Q: The target is a muconolactone isomerase domain-containing protein from Bacteroidota: MNRIAVLITMHFDNSKGNFEELRQKEMAHIMNWKENELLDGFFIKSDKDGAMIIFKNIPLQDVVKKVEALPFYPYMQEVRYLNFDKIF
The starting binder is an antibody Fv, heavy chain (HC) then light chain (LC): VH: QVQLVQSGAEVKKPGSSVKVSCKASGGSFSDYDISWVRQAPGQGLEWMGGIIPISGRANYAQKFQGRVTITADESTSTAYMELSSLRSEDTAVYYCARGSPQSPLSLGIWGQGTMVTVSS VL: DIQMTQSPSTLSASVGDRVTITCRASRDILVLLAWYQQKPGKAPKLLIYLTDRLESGVPSRFSGSGSGTEFTLTISSLQPDDFATYYCQQVLSRYSRTFGGGTKVEIK

Predicted complex (target, then binder):
Amino acid sequence: MNRIAVLITMHFDNSKGNFEELRQKEMAHIMNWKENELLDGFFIKSDKDGAMIIFKNIPLQDVVKKVEALPFYPYMQEVRYLNFDKIF
Amino acid sequence: QVQLVQSGAEVKKPGSSVKVSCKASGGSFSDYDISWVRQAPGQGLEWMGGIIPISGRANYAQKFQGRVTITADESTSTAYMELSSLRSEDTAVYYCARGSPQSPLSLGIWGQGTMVTVSS
Amino acid sequence: DIQMTQSPSTLSASVGDRVTITCRASRDILVLLAWYQQKPGKAPKLLIYLTDRLESGVPSRFSGSGSGTEFTLTISSLQPDDFATYYCQQVLSRYSRTFGGGTKVEIK
Repeated sequence: MNRIAVLITMHFDNSKGNFEELRQKEMAHIMNWKENELLDGFFIKSDKDGAMIIFKNIPLQDVVKKVEALPFYPYMQEVRYLNFDKIF
Repeated sequence: QVQLVQSGAEVKKPGSSVKVSCKASGGSFSDYDISWVRQAPGQGLEWMGGIIPISGRANYAQKFQGRVTITADESTSTAYMELSSLRSEDTAVYYCARGSPQSPLSLGIWGQGTMVTVSS
Repeated sequence: DIQMTQSPSTLSASVGDRVTITCRASRDILVLLAWYQQKPGKAPKLLIYLTDRLESGVPSRFSGSGSGTEFTLTISSLQPDDFATYYCQQVLSRYSRTFGGGTKVEIK
């Protein structure tokens, strides 16, 4: 079964604005994906400067579009996409 | 309709610096990638670097690291590219371009270009 | 540092011909590739993003394919308006977005 892991790092020093509103909008996207069975996992880094998102049932090009549409995308320092075949 | 309007042509001496401006109008600025791309006469396109204005972080192609500075002013919707220690091989048209809504790292909207001539 | 090798550097074709341009990446760039068209004296124009997605307003005779390290741009039936230079660009990350060397399409 095909899976796509997205590894995200953020860089948030000296940023402007209220990040709590952005975070809530971002979580709404994540929850929508979970409700549509597009996620196999969502992990936030312990120091809060990144995340890992595991997608299922969606081709890579659409994963890229979904990540690039996230409210925090302008603050993502690095985004890596990794293709996996789920063995078990 | 989003437009990018660049500052006018410049003639510079070797060793000097040039600063080109790129003003956005008719659309979003702060959360889109603004890249700088140059093209020497008769040559191909060369990505120099870019910035997403709301993050304030610029990224530079390794070839230009140390000579180029890219900045953005959100209040005026204007991006700037400054290239220092100019040489004759820096003679080129310099474009600014904005990311596409559908693919932010792909350059969907382009300025008209700014000719920079470096001559002794 | 990802090198993009584009071929051919120049091609001549007649109106109505099927034209194919190739682009090769020095390492895996997944599907993160864009194609641009540039006419003399004009800024480049985005044609295709994410390998095979047409930018709004781009005619359907343009198509893209590929993944990993090998990519193609195809013009199914060349029109007079398609006389131009075409560039690929890898967009794997914000830090490096290298263009190919370009392919000049000349109308024969």
Where on the target does it sit?

A: It covers a helix from Leu60 to Glu68, the stretch from Tyr73 to Gln77, and nearby strand residues such as Tyr81. The heavy chain faces Pro74, Tyr75, Gln77 and Glu68; the light chain lies mostly along the helix. The surface mixes greasy patches with charges: Asp62 and Glu68 are acidic, Lys65 is basic. Binder residues carry an HC or LC label here, unlabelled ones belong to the target, and numbers run sequentially along each chain. Structures and outcomes alike are computed by a model: plausible, but not confirmed by measurement.

Q: Take LC L50E/Y95F. In CDR-L2, LC Leu50 rests against Val64 and Lys65, and its backbone hydrogen-bonds Gln61. In CDR-L3, LC Tyr95 lies on Gln77 and hydrogen-bonds that residue's backbone. Does the binder become less sticky toward the target?

A: Yes, far less sticky, by prediction, so the starting design remains the current lead. The model finds no placement it trusts, which leaves no new contacts to read. Glu probably suits Val64 poorly, since it sets a charge against a greasy side chain, but the two replacements are not tested apart.

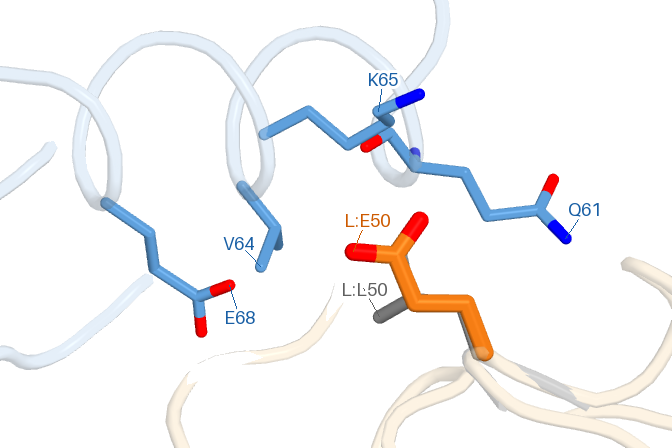
LC L50E laid onto the earlier design's pose, near Gln61, Val64, Lys65 and Glu68, with the old side chain gray, the new one orange and target residues blue. The close-ups each come from a single predicted structure, whose polar contacts are dashed; the text counts only contacts that most of the models share.

Q: Next, HC P104L with LC R53S. HC Pro104, in CDR-H3, touches Glu68 and Tyr73. LC Arg53, in CDR-L2, covers Gln61 and forms a salt bridge with Asp62, though it also sits near the like-charged Lys65. Is binding preserved, improved or reduced?

A: Reduced, and by a large margin in the prediction; the lead is unchanged. Again the model cannot settle the complex, so neither new side chain has a dependable position. Ser removes the positive charge facing Asp62, which may contribute, but the pair cannot be untangled.

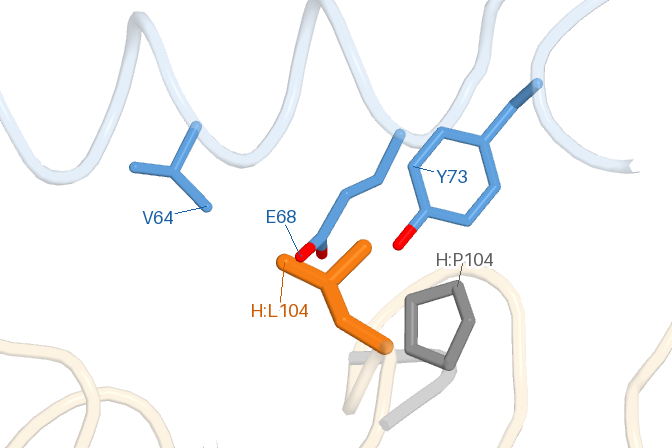
HC P104L laid onto the earlier design's pose, with Val64, Glu68 and Tyr73.

Q: What is the expected outcome of HC R57L with LC L30Q, relative to the current lead? HC Arg57, in CDR-H2, lies against Gln77. LC Leu30, in CDR-L1, contacts Leu60 and Tyr81.

A: Likely much improved, so this design becomes the current lead and both replacements carry forward. HC Leu57 now reaches His11 as well as Gln77. LC Gln30 stays on Leu60 and hydrogen-bonds the backbone of Tyr81. HC Ser55 also gains a hydrogen bond to the backbone of Pro74 and contact with Tyr75. A polar Gln can satisfy exposed backbone where Leu cannot, a plausible part of the gain, though neither replacement earns the credit alone.

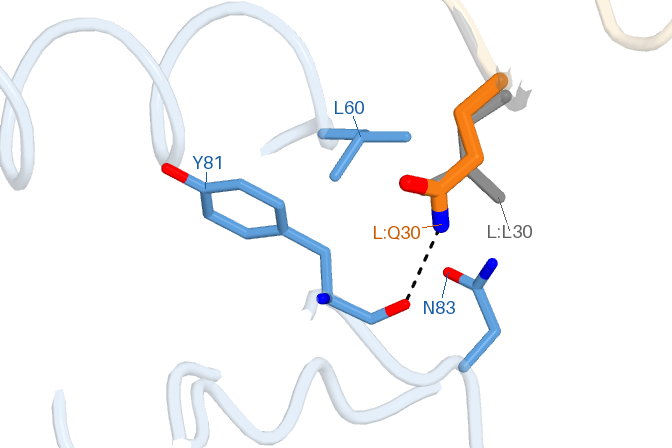
LC L30Q beside Leu60, Tyr81 and Asn83.

Q: Now HC D33E/P104R. HC Asp33, in CDR-H1, has no steady contact with the target; HC Pro104 still sits against Glu68 and Tyr73. Does this design become less sticky?

A: No, it is predicted to be stickier, a plain gain, and both replacements join the current lead. HC Glu33 still makes no steady contact. HC Arg104 keeps touching Glu68 and Tyr73, and adds hydrogen bonds with Glu68 through both its backbone and its side chain, the latter to Glu68's backbone. LC Leu50 also comes to rest on Gln61. A positive side chain beside acidic Glu68 is a sensible match, though HC D33E is not separated from it.

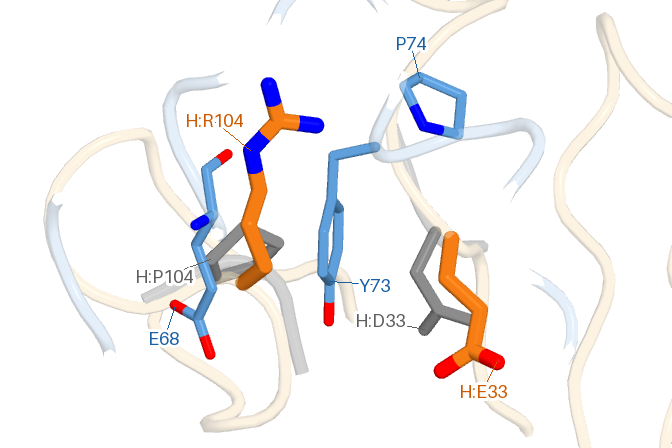
HC P104R and D33E, with Glu68, Tyr73 and Pro74.

Q: Consider HC L57F with LC L50G. In the current lead, HC Leu57 touches His11, Tyr75 and Gln77, while LC Leu50 covers Gln61, Val64 and Lys65 and keeps its backbone hydrogen bond to Gln61. Is binding preserved, improved or reduced?

A: Reduced, severely, according to the model, and the lead stands. The binder shifts on the surface. HC Phe57 loses steady contact, and LC Gly50 only grazes Gln61. LC Leu32 comes off Val64, and LC Arg53 loses its salt bridge with Asp62. Gly has no side chain to cover the helix, which probably hurts, but the larger Phe may matter too.

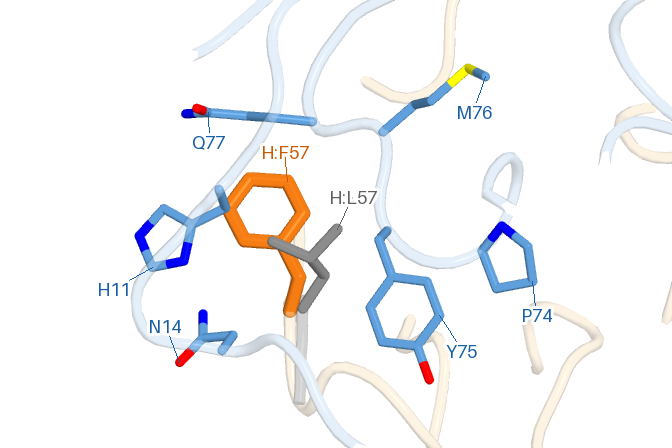
HC L57F near His11, Asn14, Pro74, Tyr75, Met76 and Gln77.

Q: What is expected of HC I52K with LC R53I? HC Ile52, in CDR-H2, sits against Pro74; LC Arg53 covers Gln61 and pairs with Asp62.

A: Likely much impaired relative to the current lead, which is kept. The model places the binder differently. HC Lys52 forms a salt bridge with Glu68 and a hydrogen bond with Tyr73, while LC Ile53 lands on His11. The new charge pairing looks favorable by itself, but it comes with the loss of greasy contact at Pro74 and of the salt bridge to Asp62, which may outweigh it.

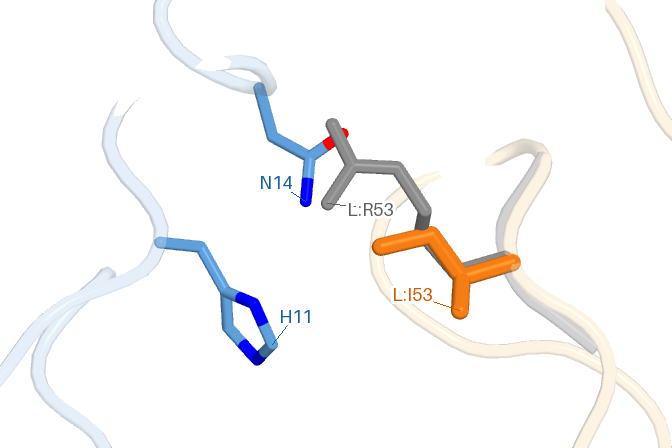
LC R53I with the old binder laid onto the new pose, near His11 and Asn14.

Q: A broader design: HC D31G/R104G with LC L50V/D52N. HC Asp31, in CDR-H1, touches Pro74; HC Arg104 holds Glu68 and Tyr73; LC Leu50 covers the helix; LC Asp52, in CDR-L2, hydrogen-bonds Gln61. Does the binder become less sticky?

A: Yes, much less sticky in the prediction, so nothing carries forward. No reliable placement emerges, and the new contacts are unknown. Two Gly replacements strip away contacting side chains, a likely weakness, but four simultaneous changes hide which one matters most.

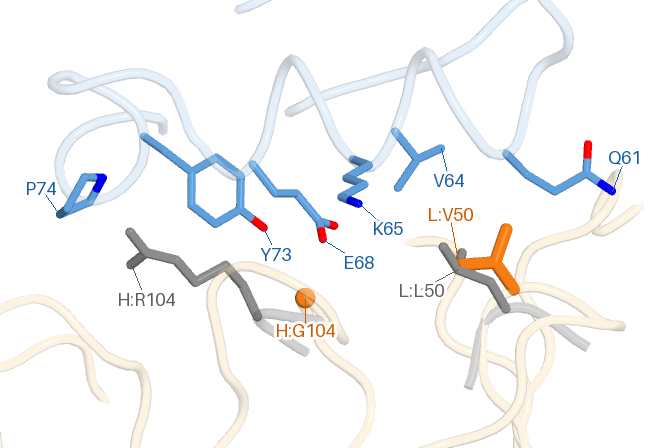
LC L50V and HC R104G, with Gln61, Val64, Lys65, Glu68, Tyr73 and Pro74.

Q: Then HC S103T/R104G with LC R53K/Y95F. HC Ser103 just grazes Glu68, HC Arg104 grips it, LC Arg53 pairs with Asp62, and LC Tyr95 now leans on Glu78. Is binding preserved, improved or reduced?

A: Reduced, by a wide margin, the model predicts, and the lead does not change. The complex is again unresolved. LC Lys53 keeps the positive charge, so losing charge there cannot be the explanation. Removing the HC Arg104 side chain beside Glu68 is a likelier one, though it is not isolated.

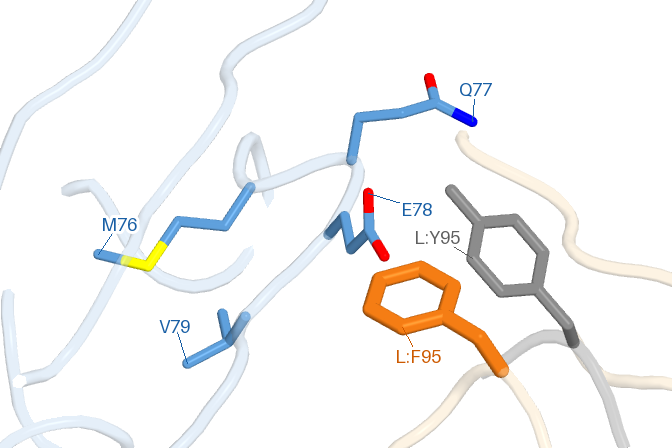
LC Y95F near Met76, Gln77, Glu78 and Val79.

Q: What is the expected outcome of HC R104L/L105K? HC Arg104 holds Glu68 and Tyr73; its CDR-H3 neighbor HC Leu105 has only slight contact with both.

A: Likely far worse than the current lead, which stays. HC Leu104 keeps its backbone hydrogen bond to Glu68 and still touches Glu68 and Tyr73, but the side-chain hydrogen bond is gone. HC Lys105 forms a salt bridge with Glu68. Elsewhere, HC Ile54 moves from Tyr75 to Pro74, HC Asp31 leaves Pro74, and LC Leu50 leaves Lys65. Shifting the positive charge one position along apparently does not replace HC Arg104.

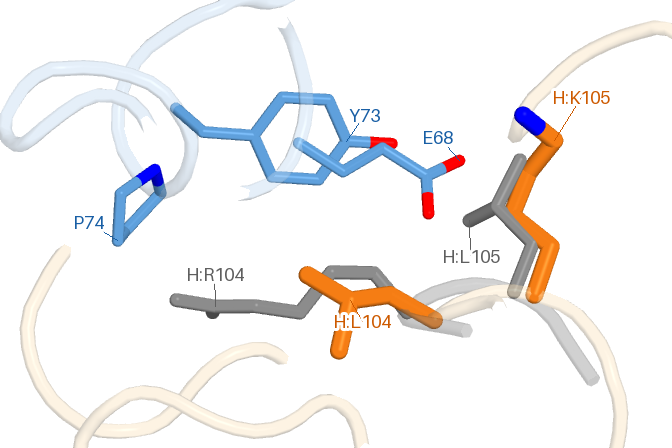
HC R104L and L105K, with Glu68, Tyr73 and Pro74.

Q: How about HC I54V/L105F? HC Ile54, in CDR-H2, lies on Tyr75, and HC Leu105 brushes Glu68 and Tyr73. Does the binder become less sticky?

A: Yes, far less sticky, by prediction; the lead holds. Yet HC Val54 touches both Pro74 and Tyr75 and gains a backbone hydrogen bond to Lys16, and HC Phe105 sits on Tyr73. The visible loss is LC Arg94's contact with Tyr73. These contacts do not explain so large a drop.

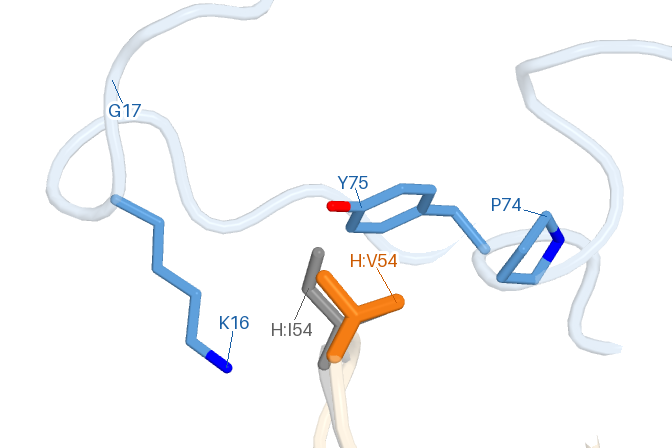
HC I54V near Lys16, Gly17, Pro74 and Tyr75.

Q: Next, HC L105R with LC L32D/R53P/R94G. LC Leu32, in CDR-L1, rests on Val64. LC Arg53 pairs with Asp62. LC Arg94, in CDR-L3, touches Tyr73 and hydrogen-bonds the backbones of Tyr73 and Met76. HC Leu105 makes slight contact. Is binding preserved, improved or reduced?

A: Reduced, again heavily, in the model's estimate, and the lead is retained. HC Arg105 gains a salt bridge with Glu68 and a hydrogen bond with Tyr73. LC Asp32 has no steady contact, LC Pro53 hardly meets Gln61, and LC Gly94 only skims Gln77 and Glu78. LC Ser93 picks up Val79, but HC Arg104 loses its side-chain hydrogen bond, and LC Val31 and Leu50 leave Gln61. The light chain probably gives up more than HC Arg105 adds.

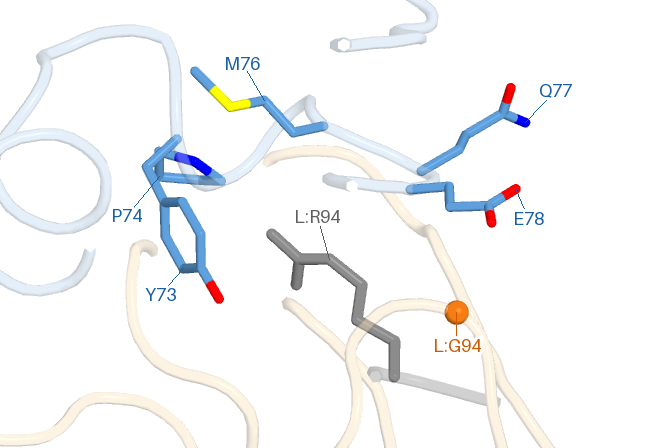
LC R94G, with Tyr73, Pro74, Met76, Gln77 and Glu78.

Q: What is expected of HC L105F with LC D52T? HC Leu105 only grazes Glu68 and Tyr73; LC Asp52 hydrogen-bonds Gln61.

A: Likely strongly impaired relative to the current lead, so neither is kept. LC Thr52 preserves the hydrogen bond to Gln61, and HC Phe105 lies on Tyr73. LC Arg94, however, moves from Tyr73 to Gln77. The bulky Phe may crowd it out; the same contact disappears in the HC I54V/L105F design.

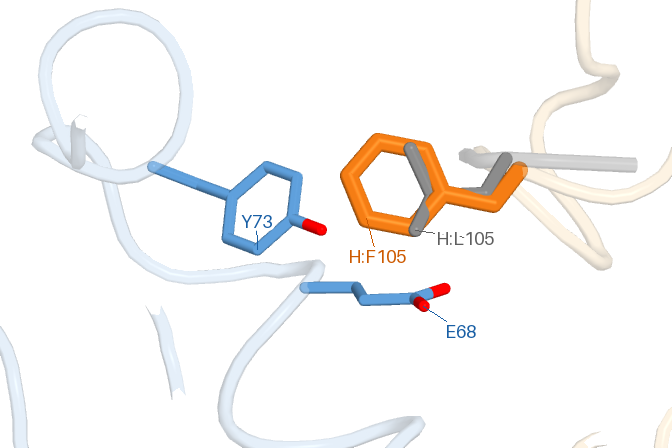
HC L105F beside Glu68 and Tyr73.

Q: Then HC L57I/L105I with LC L50R/R53K. HC Leu57 touches His11, Tyr75 and Gln77, HC Leu105 barely engages, LC Leu50 covers the helix, and LC Arg53 pairs with Asp62. Does the binder become less sticky?

A: Yes, much less sticky, the model predicts, and the lead survives. HC Ile57 loses Tyr75, while HC Ile105 remains marginal. LC Arg50 adds a side-chain hydrogen bond to Gln61 and keeps Val64, but no longer covers Lys65. LC Lys53 touches Gln61 without the salt bridge to Asp62. LC Leu32 gains Tyr81; HC Arg104 loses its side-chain hydrogen bond. Putting positive LC Arg50 near positive Lys65 is one likely cost among several changes.

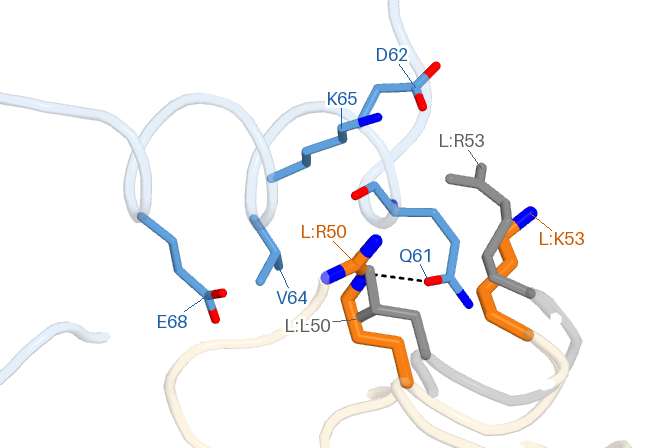
LC L50R and R53K, with Gln61, Asp62, Val64, Lys65 and Glu68.

Q: Consider LC Y49Q/D52Q. LC Tyr49, in the framework, makes faint contact with Lys65; LC Asp52 hydrogen-bonds Gln61. Is binding preserved, improved or reduced?

A: Reduced, a plain rather than large predicted loss, and the lead remains. LC Gln49 is as marginal as the Tyr it replaces. LC Gln52 merely brushes Gln61, so the lost hydrogen bond is the likely reason.

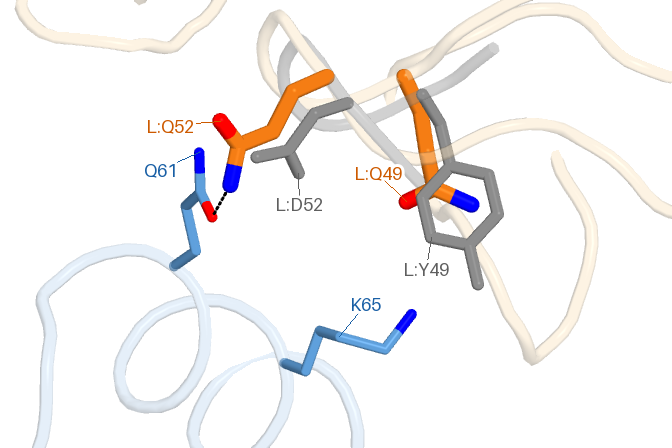
LC D52Q and Y49Q near Gln61 and Lys65.

Q: What is the expected outcome of HC R104S with LC R94K? Both Arg residues touch Tyr73; HC Arg104 also hydrogen-bonds Glu68, and LC Arg94 the backbones of Tyr73 and Met76.

A: Likely far worse than the current lead, which is unchanged. HC Ser104 keeps the backbone hydrogen bond to Glu68 and gains one with Tyr73, but no longer covers either residue. LC Lys94 retains Tyr73 and the backbone of Met76, losing the hydrogen bond to Tyr73's backbone. HC Asp31 and Ile54 also lose Pro74 and Tyr75. Ser is small and uncharged, probably a poor stand-in beside Glu68.

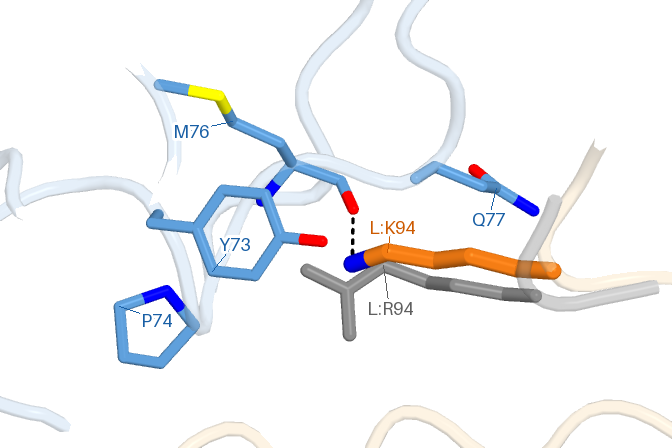
LC R94K, with Tyr73, Pro74, Met76 and Gln77.

Q: Now HC D31T/I52V with LC T51A/Y95S. HC Asp31 and Ile52 both touch Pro74, LC Thr51 in CDR-L2 has no steady contact, and LC Tyr95 leans on Glu78. Does the binder become less sticky?

A: No, it is predicted to be stickier, a plain improvement, and all four replacements enter the current lead. HC Thr31 and Val52 still touch Pro74; LC Ala51 and Ser95 have no steady contact. HC Asn59 gains a hydrogen bond with Gln77, while HC Leu57 leaves Tyr75 and HC Arg104 loses its side-chain hydrogen bond. Uncharged Thr may suit Pro74 better than Asp, but the contacts explain the gain only partly.

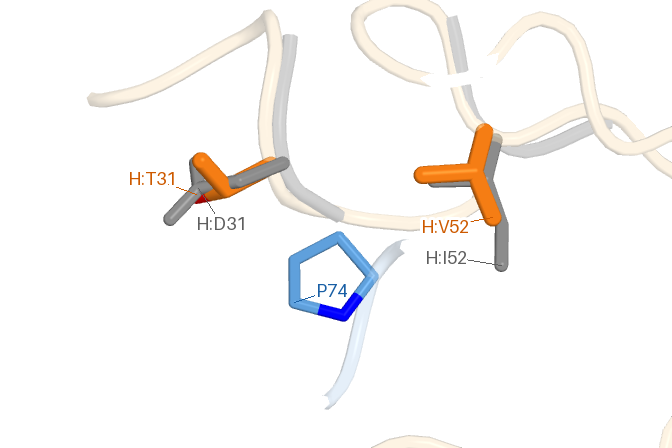
HC D31T and I52V against Pro74.

Q: Next, HC S55L with LC R53T. HC Ser55, in CDR-H2, touches Tyr75 and hydrogen-bonds the backbone of Pro74. LC Arg53 now hydrogen-bonds Gln61 as well as pairing with Asp62. Is binding preserved, improved or reduced?

A: Reduced, a plain predicted loss, so the lead stays. HC Leu55 turns to His11, and LC Thr53 just grazes Lys65. HC Val52 leaves Pro74, and HC Leu57 and Asn59 both lose Gln77. Leu cannot make Ser's side-chain hydrogen bond, and Thr cannot pair with Asp62; either could contribute.

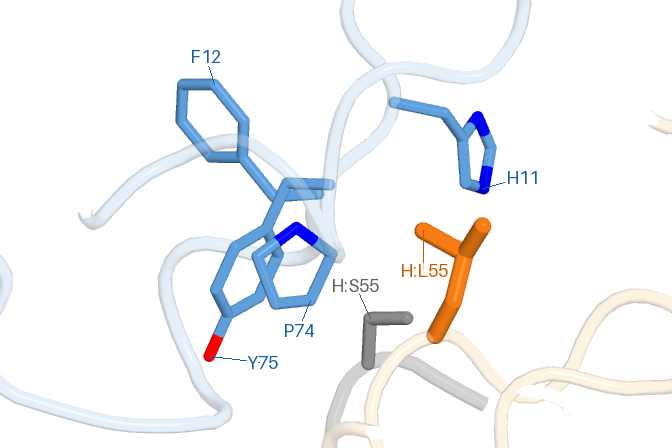
HC S55L near His11, Phe12, Pro74 and Tyr75.

Q: What is expected of HC A58I/S103G? HC Ala58, in CDR-H2, has no steady contact, and HC Ser103 barely meets Glu68.

A: Likely comparable to the current lead, which is kept. HC Ile58 still has no steady contact and HC Gly103 is as marginal as Ser. HC Leu57 regains Tyr75 and HC Arg104 its side-chain hydrogen bond, without a predicted benefit. Little changes at the replaced positions, which fits the result.

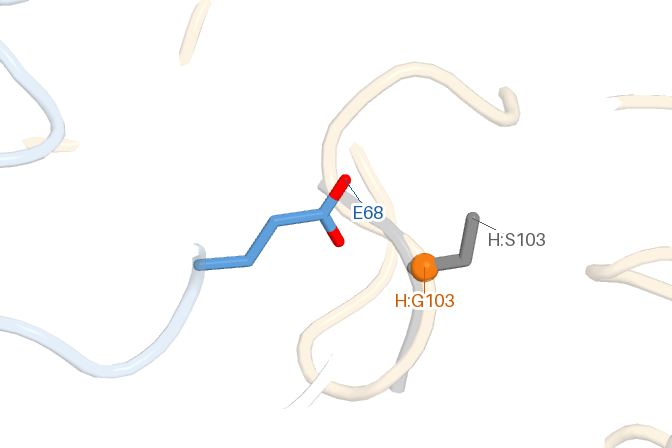
HC S103G beside Glu68.

Q: Which design is best overall?

A: The one carrying HC D31T/D33E/I52V/R57L/P104R and LC L30Q/T51A/Y95S. It is predicted to bind far better than the starting design, and the model is confident of its interface.
Final design, HC then LC: VH: QVQLVQSGAEVKKPGSSVKVSCKASGGSFSTYEISWVRQAPGQGLEWMGGIVPISGLANYAQKFQGRVTITADESTSTAYMELSSLRSEDTAVYYCARGSPQSRLSLGIWGQGTMVTVSS VL: DIQMTQSPSTLSASVGDRVTITCRASRDIQVLLAWYQQKPGKAPKLLIYLADRLESGVPSRFSGSGSGTEFTLTISSLQPDDFATYYCQQVLSRSSRTFGGGTKVEIK

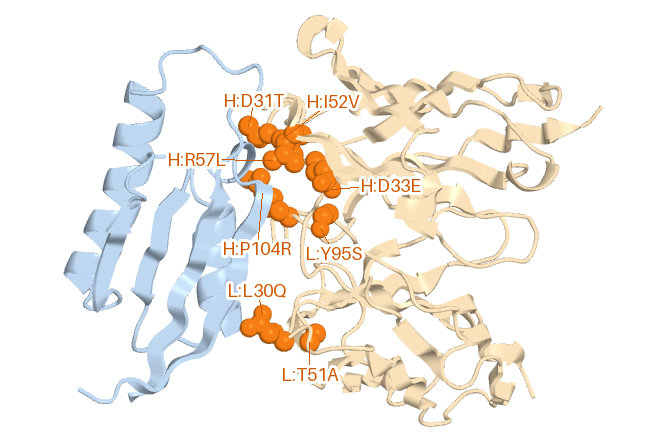
The whole final complex, target pale blue and binder pale orange, with side chains that differ from the start as orange spheres.

Q: So what does this target want from a binder?

A: The predictions favor a greasy, modest-sized heavy-chain patch over Pro74, Tyr75 and Gln77: Val at HC 52, Ile at HC 54 and Leu at HC 57, with Ser at HC 55 for the backbone of Pro74. Designs with Lys at HC 52, or Phe or Ile at HC 57, fare worse, always alongside other changes. At HC 104, Arg beside Glu68 is favored; designs with Leu, Gly or Ser there all lose. HC Leu105 touches little, yet every design replacing it does far worse, for reasons the contacts leave unclear.

On the light chain, the predictions favor Gln at LC 30 for the backbone of Tyr81, Leu at LC 32 and LC 50 over Val64, and Asp at LC 52 for Gln61. They also favor Arg at LC 53, near Asp62, and at LC 94, by Tyr73 and Met76. Lys does not rescue either Arg position in the designs tried, so positive charge alone seems insufficient. Avoid charged or undersized side chains at LC 50, and avoid trading established contacts for a single new salt bridge to Glu68. Most replacements arrive in groups, so these are leanings, not isolated effects.